The target is a phasin family protein from Sphingomonas, possibly a single domain of it.

Target sequence: MVDINEFANKAKEAFDEKIADPARKAHLKFVEGGSNLGLRMLDQAESNTREAFAAMRQVASAQDLSQVMKIQGDFIREQSNRSVNQAREIGELIMKFGREVVTPTKEE

Starting binder sequence: MTEEELVQELADLVDELKSRELKPEAMEVIANALEFAASAIGGLSPSTRRAMRRLIRDYREEARRRIEAAE

The two are predicted to dock like this:
């Protein structure tokens, strides 16, 4: 004799296990991954600010035009390198978060 | 650093630069270097960017005054 309530409970349990729980885990990983990306971007902005003012202080202390040109040239090169590395770092974090959301790890 | 602290820091640097006996052409190169470095700072409010640009503009105006005084 089939109990309609028992069948409904098993169907709900299967939905929760196979659909609802994986979706919730994926959402939590996406939120966690987004928070780490935000913290990295804040850290990069803080580094850019620090280096910009370091260059400004060096310019303010320069004794002649040749020193100013060297400081500016060095900062342009350093900022270019920093920007490339920062873009690479952000891209890697985005790719990592995307993989974790799409392919949840199986618990053992 | 807060945005207010960044503006004050630049103001202090500009005041120090104005106290130096620099030739106007050197001052213009310095102003360009300061402007480029400031442009690398992200996430600033419009009012803060405006304040920083005004400080650099004031320095360029001092350079212009020294050109006029040299005639």
């Amino acid at each position: 004799m089939v109990d309609i309530n028992e069948f409904a409970n098993k169907a709900k349990e299967a939905f929760d296990e196979k659909i609802a729980d994986p979706a919730r885990k994926a959402h939590l990983k996406f939120v966690e991954g987004g928070s780490n990306l935000g913290l990295r971007m804040l850290d990069q902005a803080e580094s850019n600010t620090r280096e910009a003012f370091a260059a400004m202080r060096q310019v303010a202390s320069a004794q002649d035009l040749s020193q100013v040109m060297k400081i500016q040239g060095d900062f342009i090169r350093e900022q270019s390198n920093r920007s490339v590395n920062q873009a690479r770092e952000i891209g890697e974090l985005i790719m990592k978060f995307g993989r974790e959301v799409v392919t949840p790890t199986k618990e053992e | 650093m807060t945005e207010e602290e960044l503006v004050q820091e630049l103001a202090d640097l500009v005041d120090e630069l104005k106290s130096r006996e620099l030739k106007p052409e050197a001052m213009e190169v310095i102003a360009n270097a300061l402007e480029f470095a400031a442009s690398a700072i992200g996430g600033l409010s419009p009012s803060t960017r405006r304040a920083m640009r005004r400080l650099i503009r004031d320095y360029r105006e001092e350079a212009r005054r020294r050109i006029e005084a040299a005639e």

All structures and binding outcomes here are predictions drawn from modelled interfaces, not measurements.

The binding outlook for R20L is likely negative, with the variant predicted to fall below the starting sequence. The binder's R20 sits in the loop after helix 1 and hydrogen-bonds to the backbone of the target's A60. With leucine there, the binder has no reliable modelled placement on the target. A leucine side chain cannot donate a hydrogen bond, so the edit probably removes a polar anchor. The starting sequence remains the parent sequence, the best so far and the base for further edits.

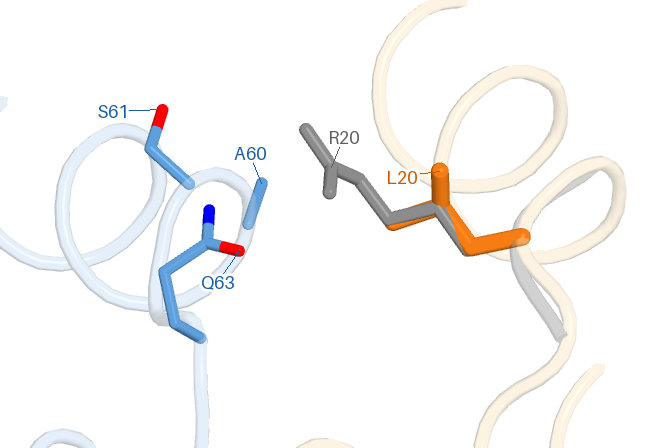
R20L overlaid on the parent's pose near target A60, S61 and Q63, with the old side chain in gray, the new one in orange and target residues in blue. Each close-up shows one of several predicted models, with close polar atoms joined by dashes; the text counts only contacts that most of the models share.

If L6P and E9I are introduced together, the predicted verdict for binding is impairment. Both lie in the binder's helix 1, where L6 rests against the target's T49 and F53, and E9 touches F53 while forming a salt bridge with the target's R57. The variant yields no dependable pose. Proline can disrupt a helix and isoleucine cannot pair with arginine, so either edit could be responsible. Neither is kept.

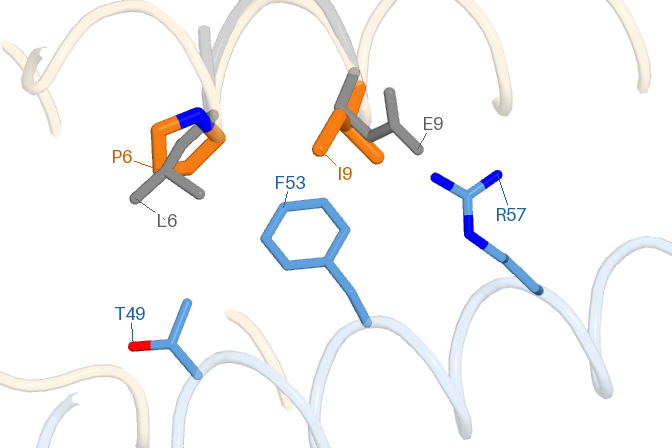
L6P and E9I overlaid on the parent's pose, with target T49, F53 and R57.

In terms of predicted binding, L13K makes the binder inferior to the parent sequence. The binder's L13, in helix 1, lies against the target's F53, M56 and R57, and the lysine variant cannot be placed with confidence. A positive charge is probably unwelcome between nonpolar side chains and next to an arginine. The parent sequence keeps leucine.

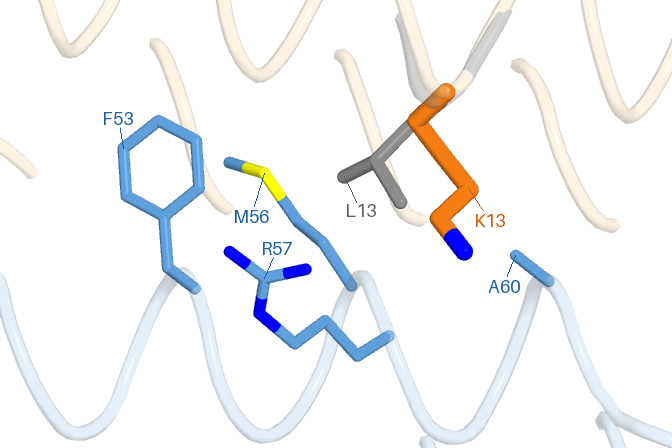
L13K overlaid on the parent's pose, with target F53, M56, R57 and A60.

For I30L, the computed binding outlook is negative. The binder's I30, in helix 2, meets the target's V59 and V68, whereas the leucine variant has no well-defined pose. The two side chains match in size and are both hydrophobic, but they branch at different carbons. This suggests that the fit against the valines depends on shape, and I30 stays.

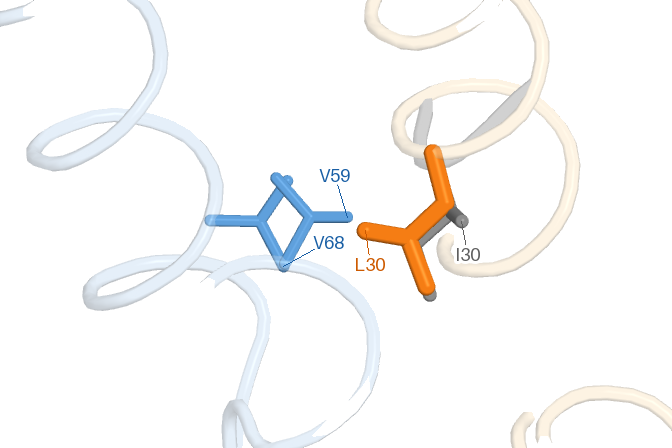
I30L overlaid on the parent's pose, with target V59 and V68.

With A40L and I41V introduced together, binding is expected to suffer. The binder's A40, late in helix 2, sits against the target's F75 and Q79, while I41, in the following loop, covers the target's T49, A52 and F53. No trustworthy complex emerges for the pair. Leucine may crowd a spot suited to alanine, or valine may leave a gap, but the effects cannot be separated. Both edits are dropped.

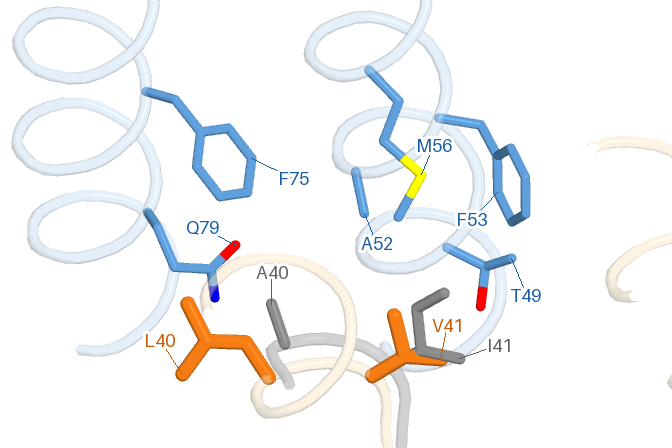
A40L and I41V overlaid on the parent's pose, with target T49, A52, F53, M56, F75 and Q79.

L10K is predicted to make a poorer binder than the parent sequence. The binder's L10, in helix 1, only grazes the target's F53 and M56, yet the lysine variant lacks a reliable pose. So light a contact does not explain the result. The leucine may help hold the binder's helices together, or the new charge may sit too near the hydrophobic interface. The edit is not kept.

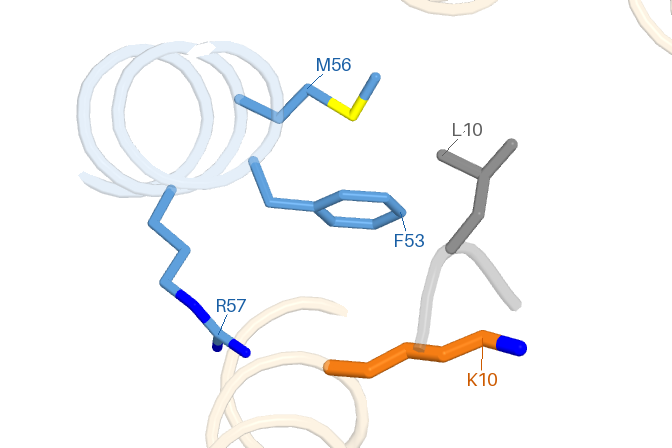
L10K overlaid on the parent's pose, with target F53, M56 and R57.

The modelled binding outlook for L10A with L17D is unfavorable. In the binder's helix 1, L10 brushes the target's F53 and M56, and L17 leans on the target's A60. The variant's placement is uncertain. Alanine removes hydrophobic bulk, while aspartate puts a charge against a methyl group and is a poor helix former. Either could do the damage, and the parent sequence is unchanged.

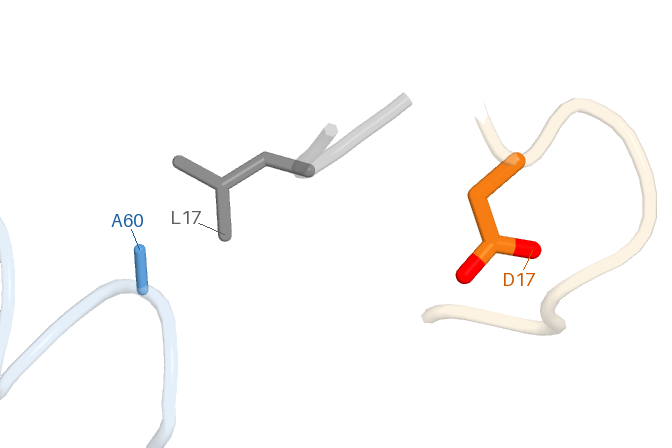
L17D overlaid on the parent's pose, with target A60.

If L13I and A26P are introduced, the predicted verdict for binding is a large improvement. At binder position 13, isoleucine retains leucine's contacts with the target's F53 and R57 but loses the one with M56. At position 26, near the start of the binder's helix 2, proline only skims the target's L65, as alanine does.

These contacts do not account for the gain. Isoleucine keeps position 13 nonpolar, unlike lysine, and may seat helix 1 differently. Proline is often well tolerated in a helix's first turn and may stiffen it. Neither edit can be credited alone, and both enter the new parent sequence.

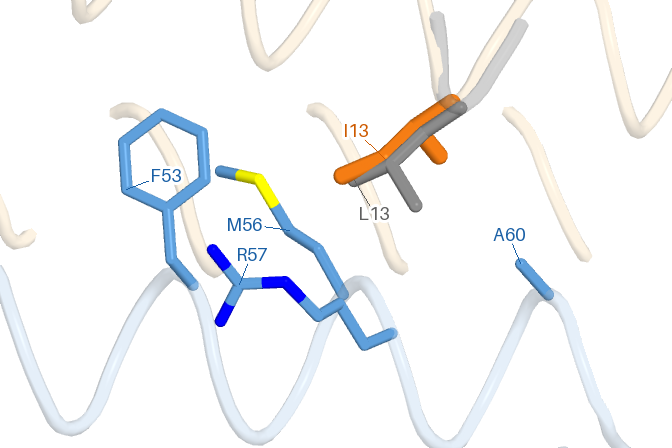
L13I with target F53, M56, R57 and A60.

For binding the target, E9K is expected to leave the binder inferior to this parent sequence. The binder's E9 lies against the target's F53 and R57 and forms a salt bridge with the arginine. Lysine keeps only the F53 contact. Losing the charge pair is the likely cost, so glutamate stays.

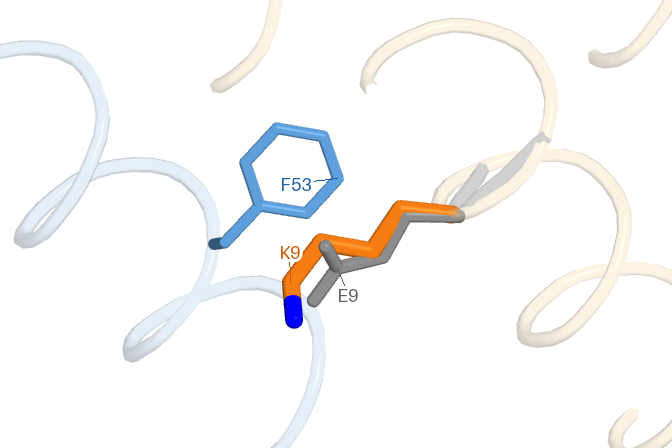
E9K beside target F53, with the parent binder overlaid on the variant's pose.

The predicted binding outlook for E9A is strongly negative. Alanine also touches the target's F53 and gives up both the packing and the salt bridge with R57. Since a neutral residue fares badly too, repulsion cannot be the whole explanation for E9K, and the acid itself appears to matter. Lysine's smaller penalty may reflect a longer chain that covers more of F53. The binder retains E9.

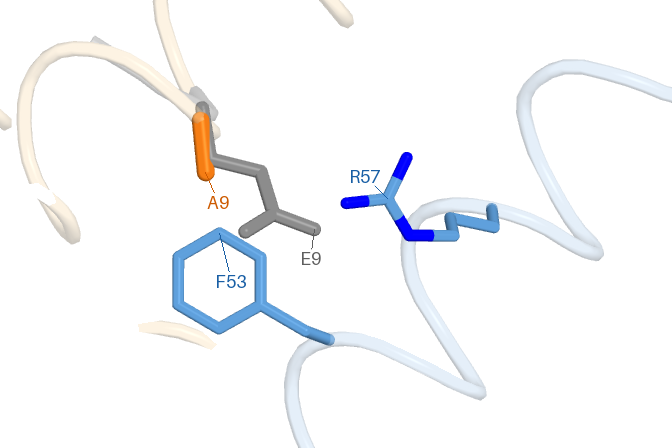
E9A with target F53 and R57.

If L6K is introduced, binding is predicted to improve greatly. Lysine at this helix 1 position of the binder touches the target's T49 and F53, just as leucine does. Elsewhere, the binder's M1 gains a contact with F53 and its L10 loses one.

The hydrocarbon part of lysine can plausibly do leucine's packing while the charged tip stays in solvent, which would suit the rim of an interface. Unlike the proline tried here earlier, it also favors a helix. No new salt bridge appears, and the contacts do not fully explain the size of the gain. K6 joins the parent sequence.

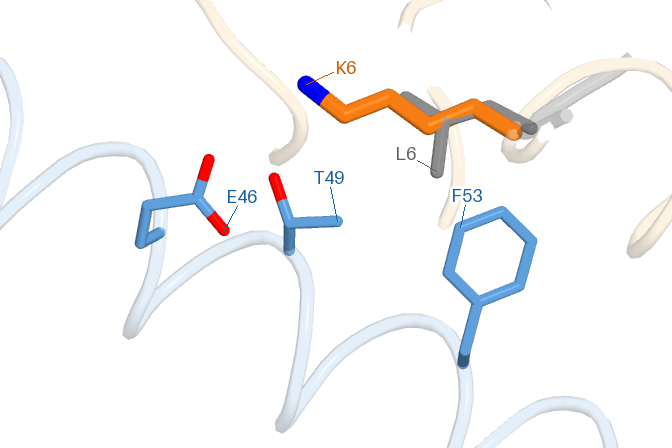
L6K with target E46, T49 and F53.

In terms of modelled binding, A33I puts the binder below the parent sequence. The binder's A33, in helix 2, sits against the target's Q72, and isoleucine keeps that contact while also reaching the target's V59. Meanwhile the binder's L10 picks up the target's M56, and the binder's A40 comes away from the target's F75. The branched side chain may act as a wedge that shifts helix 2 and loosens its far end. Alanine is retained.

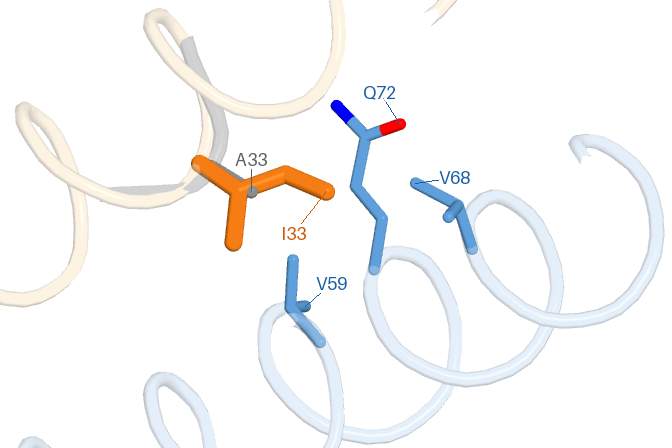
A33I beside target V59, V68 and Q72, with the parent binder overlaid on the variant's pose.

For L34F, the predicted binding outlook is negative. The binder's L34, in helix 2, touches the target's M56, and phenylalanine reaches both M56 and the target's V59. The added contact does not explain the decline. A rigid ring may fit this space less comfortably than leucine, so more hydrophobic contact is not necessarily a better fit. L34 stays.

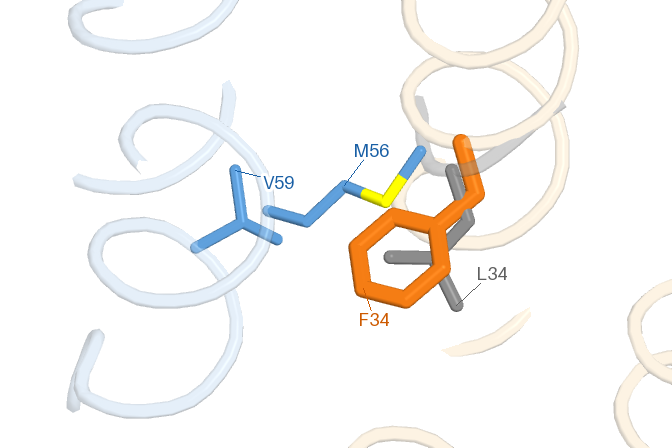
L34F with target M56 and V59.

With L22W introduced, the computed verdict for binding is improvement. The binder's L22, in the loop between helices 1 and 2, makes no consistent contact with the target. Tryptophan reaches the target's loop residue D64 and the helical L65 and V68, and the binder's P26 now settles against L65 as well. The broad indole ring seems to extend the interface over nonpolar surface that leucine leaves uncovered. W22 is carried into the parent sequence.

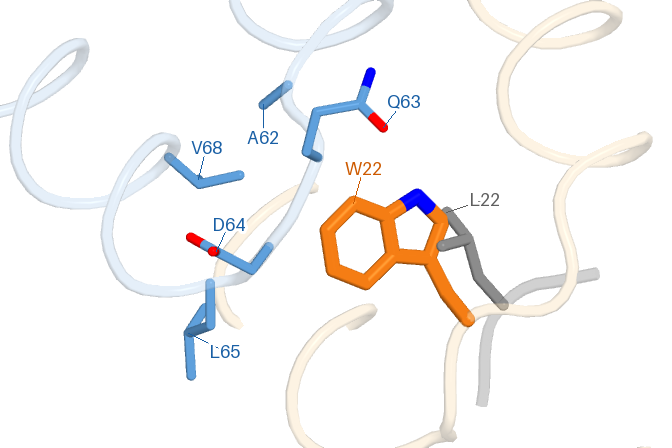
L22W with target A62, Q63, D64, L65 and V68.

W22H is predicted to make the binder far inferior to the parent sequence. Whereas the binder's tryptophan spans the target's D64, L65 and V68, the histidine variant has no credible pose. Histidine is aromatic but smaller and more polar. Taken with the leucine result, this suggests that the position benefits from both size and hydrophobicity. Tryptophan stays.

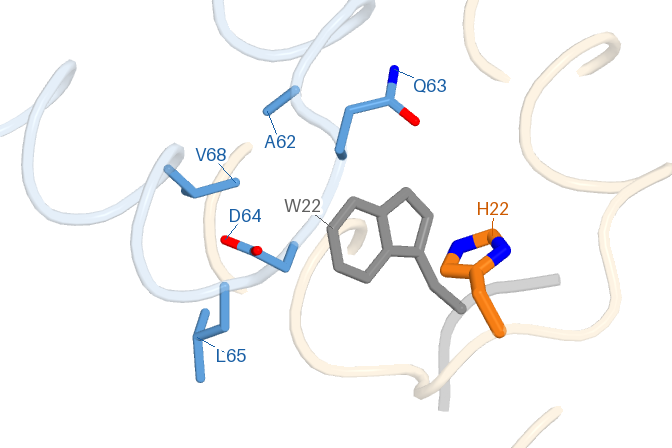
W22H overlaid on the parent's pose, with target A62, Q63, D64, L65 and V68.

The predicted binding outlook for A37N is about neutral. The binder's A37, in helix 2, nestles against the target's A52, M56 and F75. Asparagine keeps M56 and F75, loses A52 and hydrogen-bonds to the target's Q72, while the binder's I13 loses touch with the target's F53. The new bond may roughly offset the lost packing and the cost of placing an amide among nonpolar groups. The edit is not adopted.

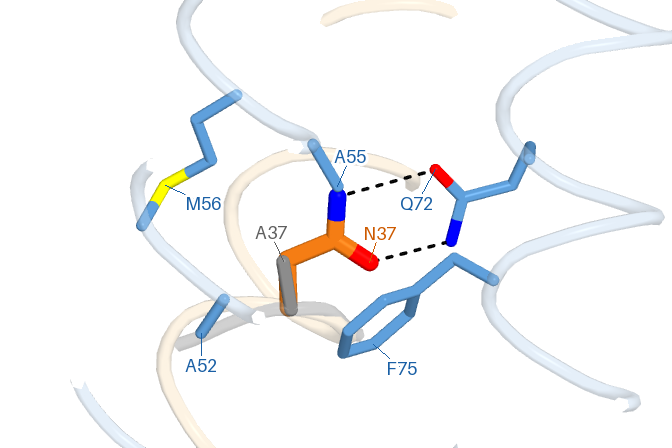
A37N with target A52, A55, M56, Q72 and F75.

The best design overall carries L6K, L13I, L22W and A26P. It is predicted to bind far better than the starting sequence, and its interface is modelled with confidence.

Final binder sequence: MTEEEKVQELADIVDELKSREWKPEPMEVIANALEFAASAIGGLSPSTRRAMRRLIRDYREEARRRIEAAE

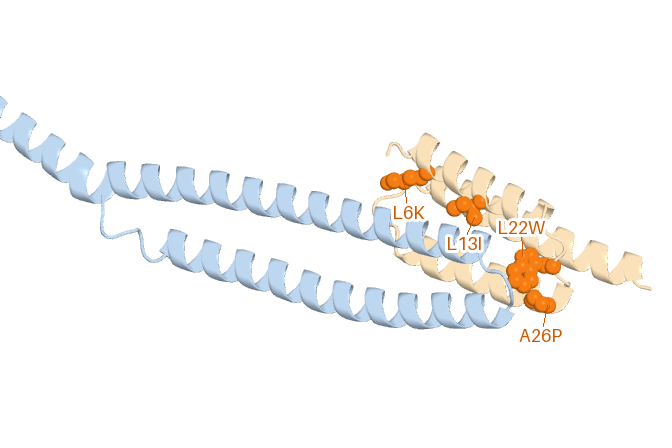
The whole final complex, with the target in pale blue, the binder in pale orange and side chains that differ from the start as orange spheres.

Against this target, the predictions favor a closely fitted hydrophobic face with polar anchors along its edge. On the binder's helix 1, position 13 suits a branched nonpolar residue, with the final I13 touching the target's F53, M56 and R57, and leucines are best retained at 10 and 17. Position 9 needs its acid for the target's R57, which also pairs with the binder's E16 in the final model. At position 6, lysine is preferred to leucine beside the target's T49 and F53.

In the binder's loop, the predictions favor arginine at 20, which bonds to the backbone of the target's A60 and A62, and tryptophan at 22 over the target's D64, L65 and V68. P26 is supported only in combination with I13. Along helix 2 and just beyond it, the favored binder residues are I30 against the target's V59 and V68, a small A33 at Q72, L34 at M56, and A40 and I41 at F75 and F53 respectively, the last two tested only as a pair. The binder's F36 covers the target's F75 and I76 but is untested, and position 37 accepts alanine or asparagine.

The modelled outcomes argue against lysine at binder positions 10 and 13, removing the charged anchors at 9 and 20, a smaller polar ring at 22, leucine at 30, and extra bulk at 33 or 34.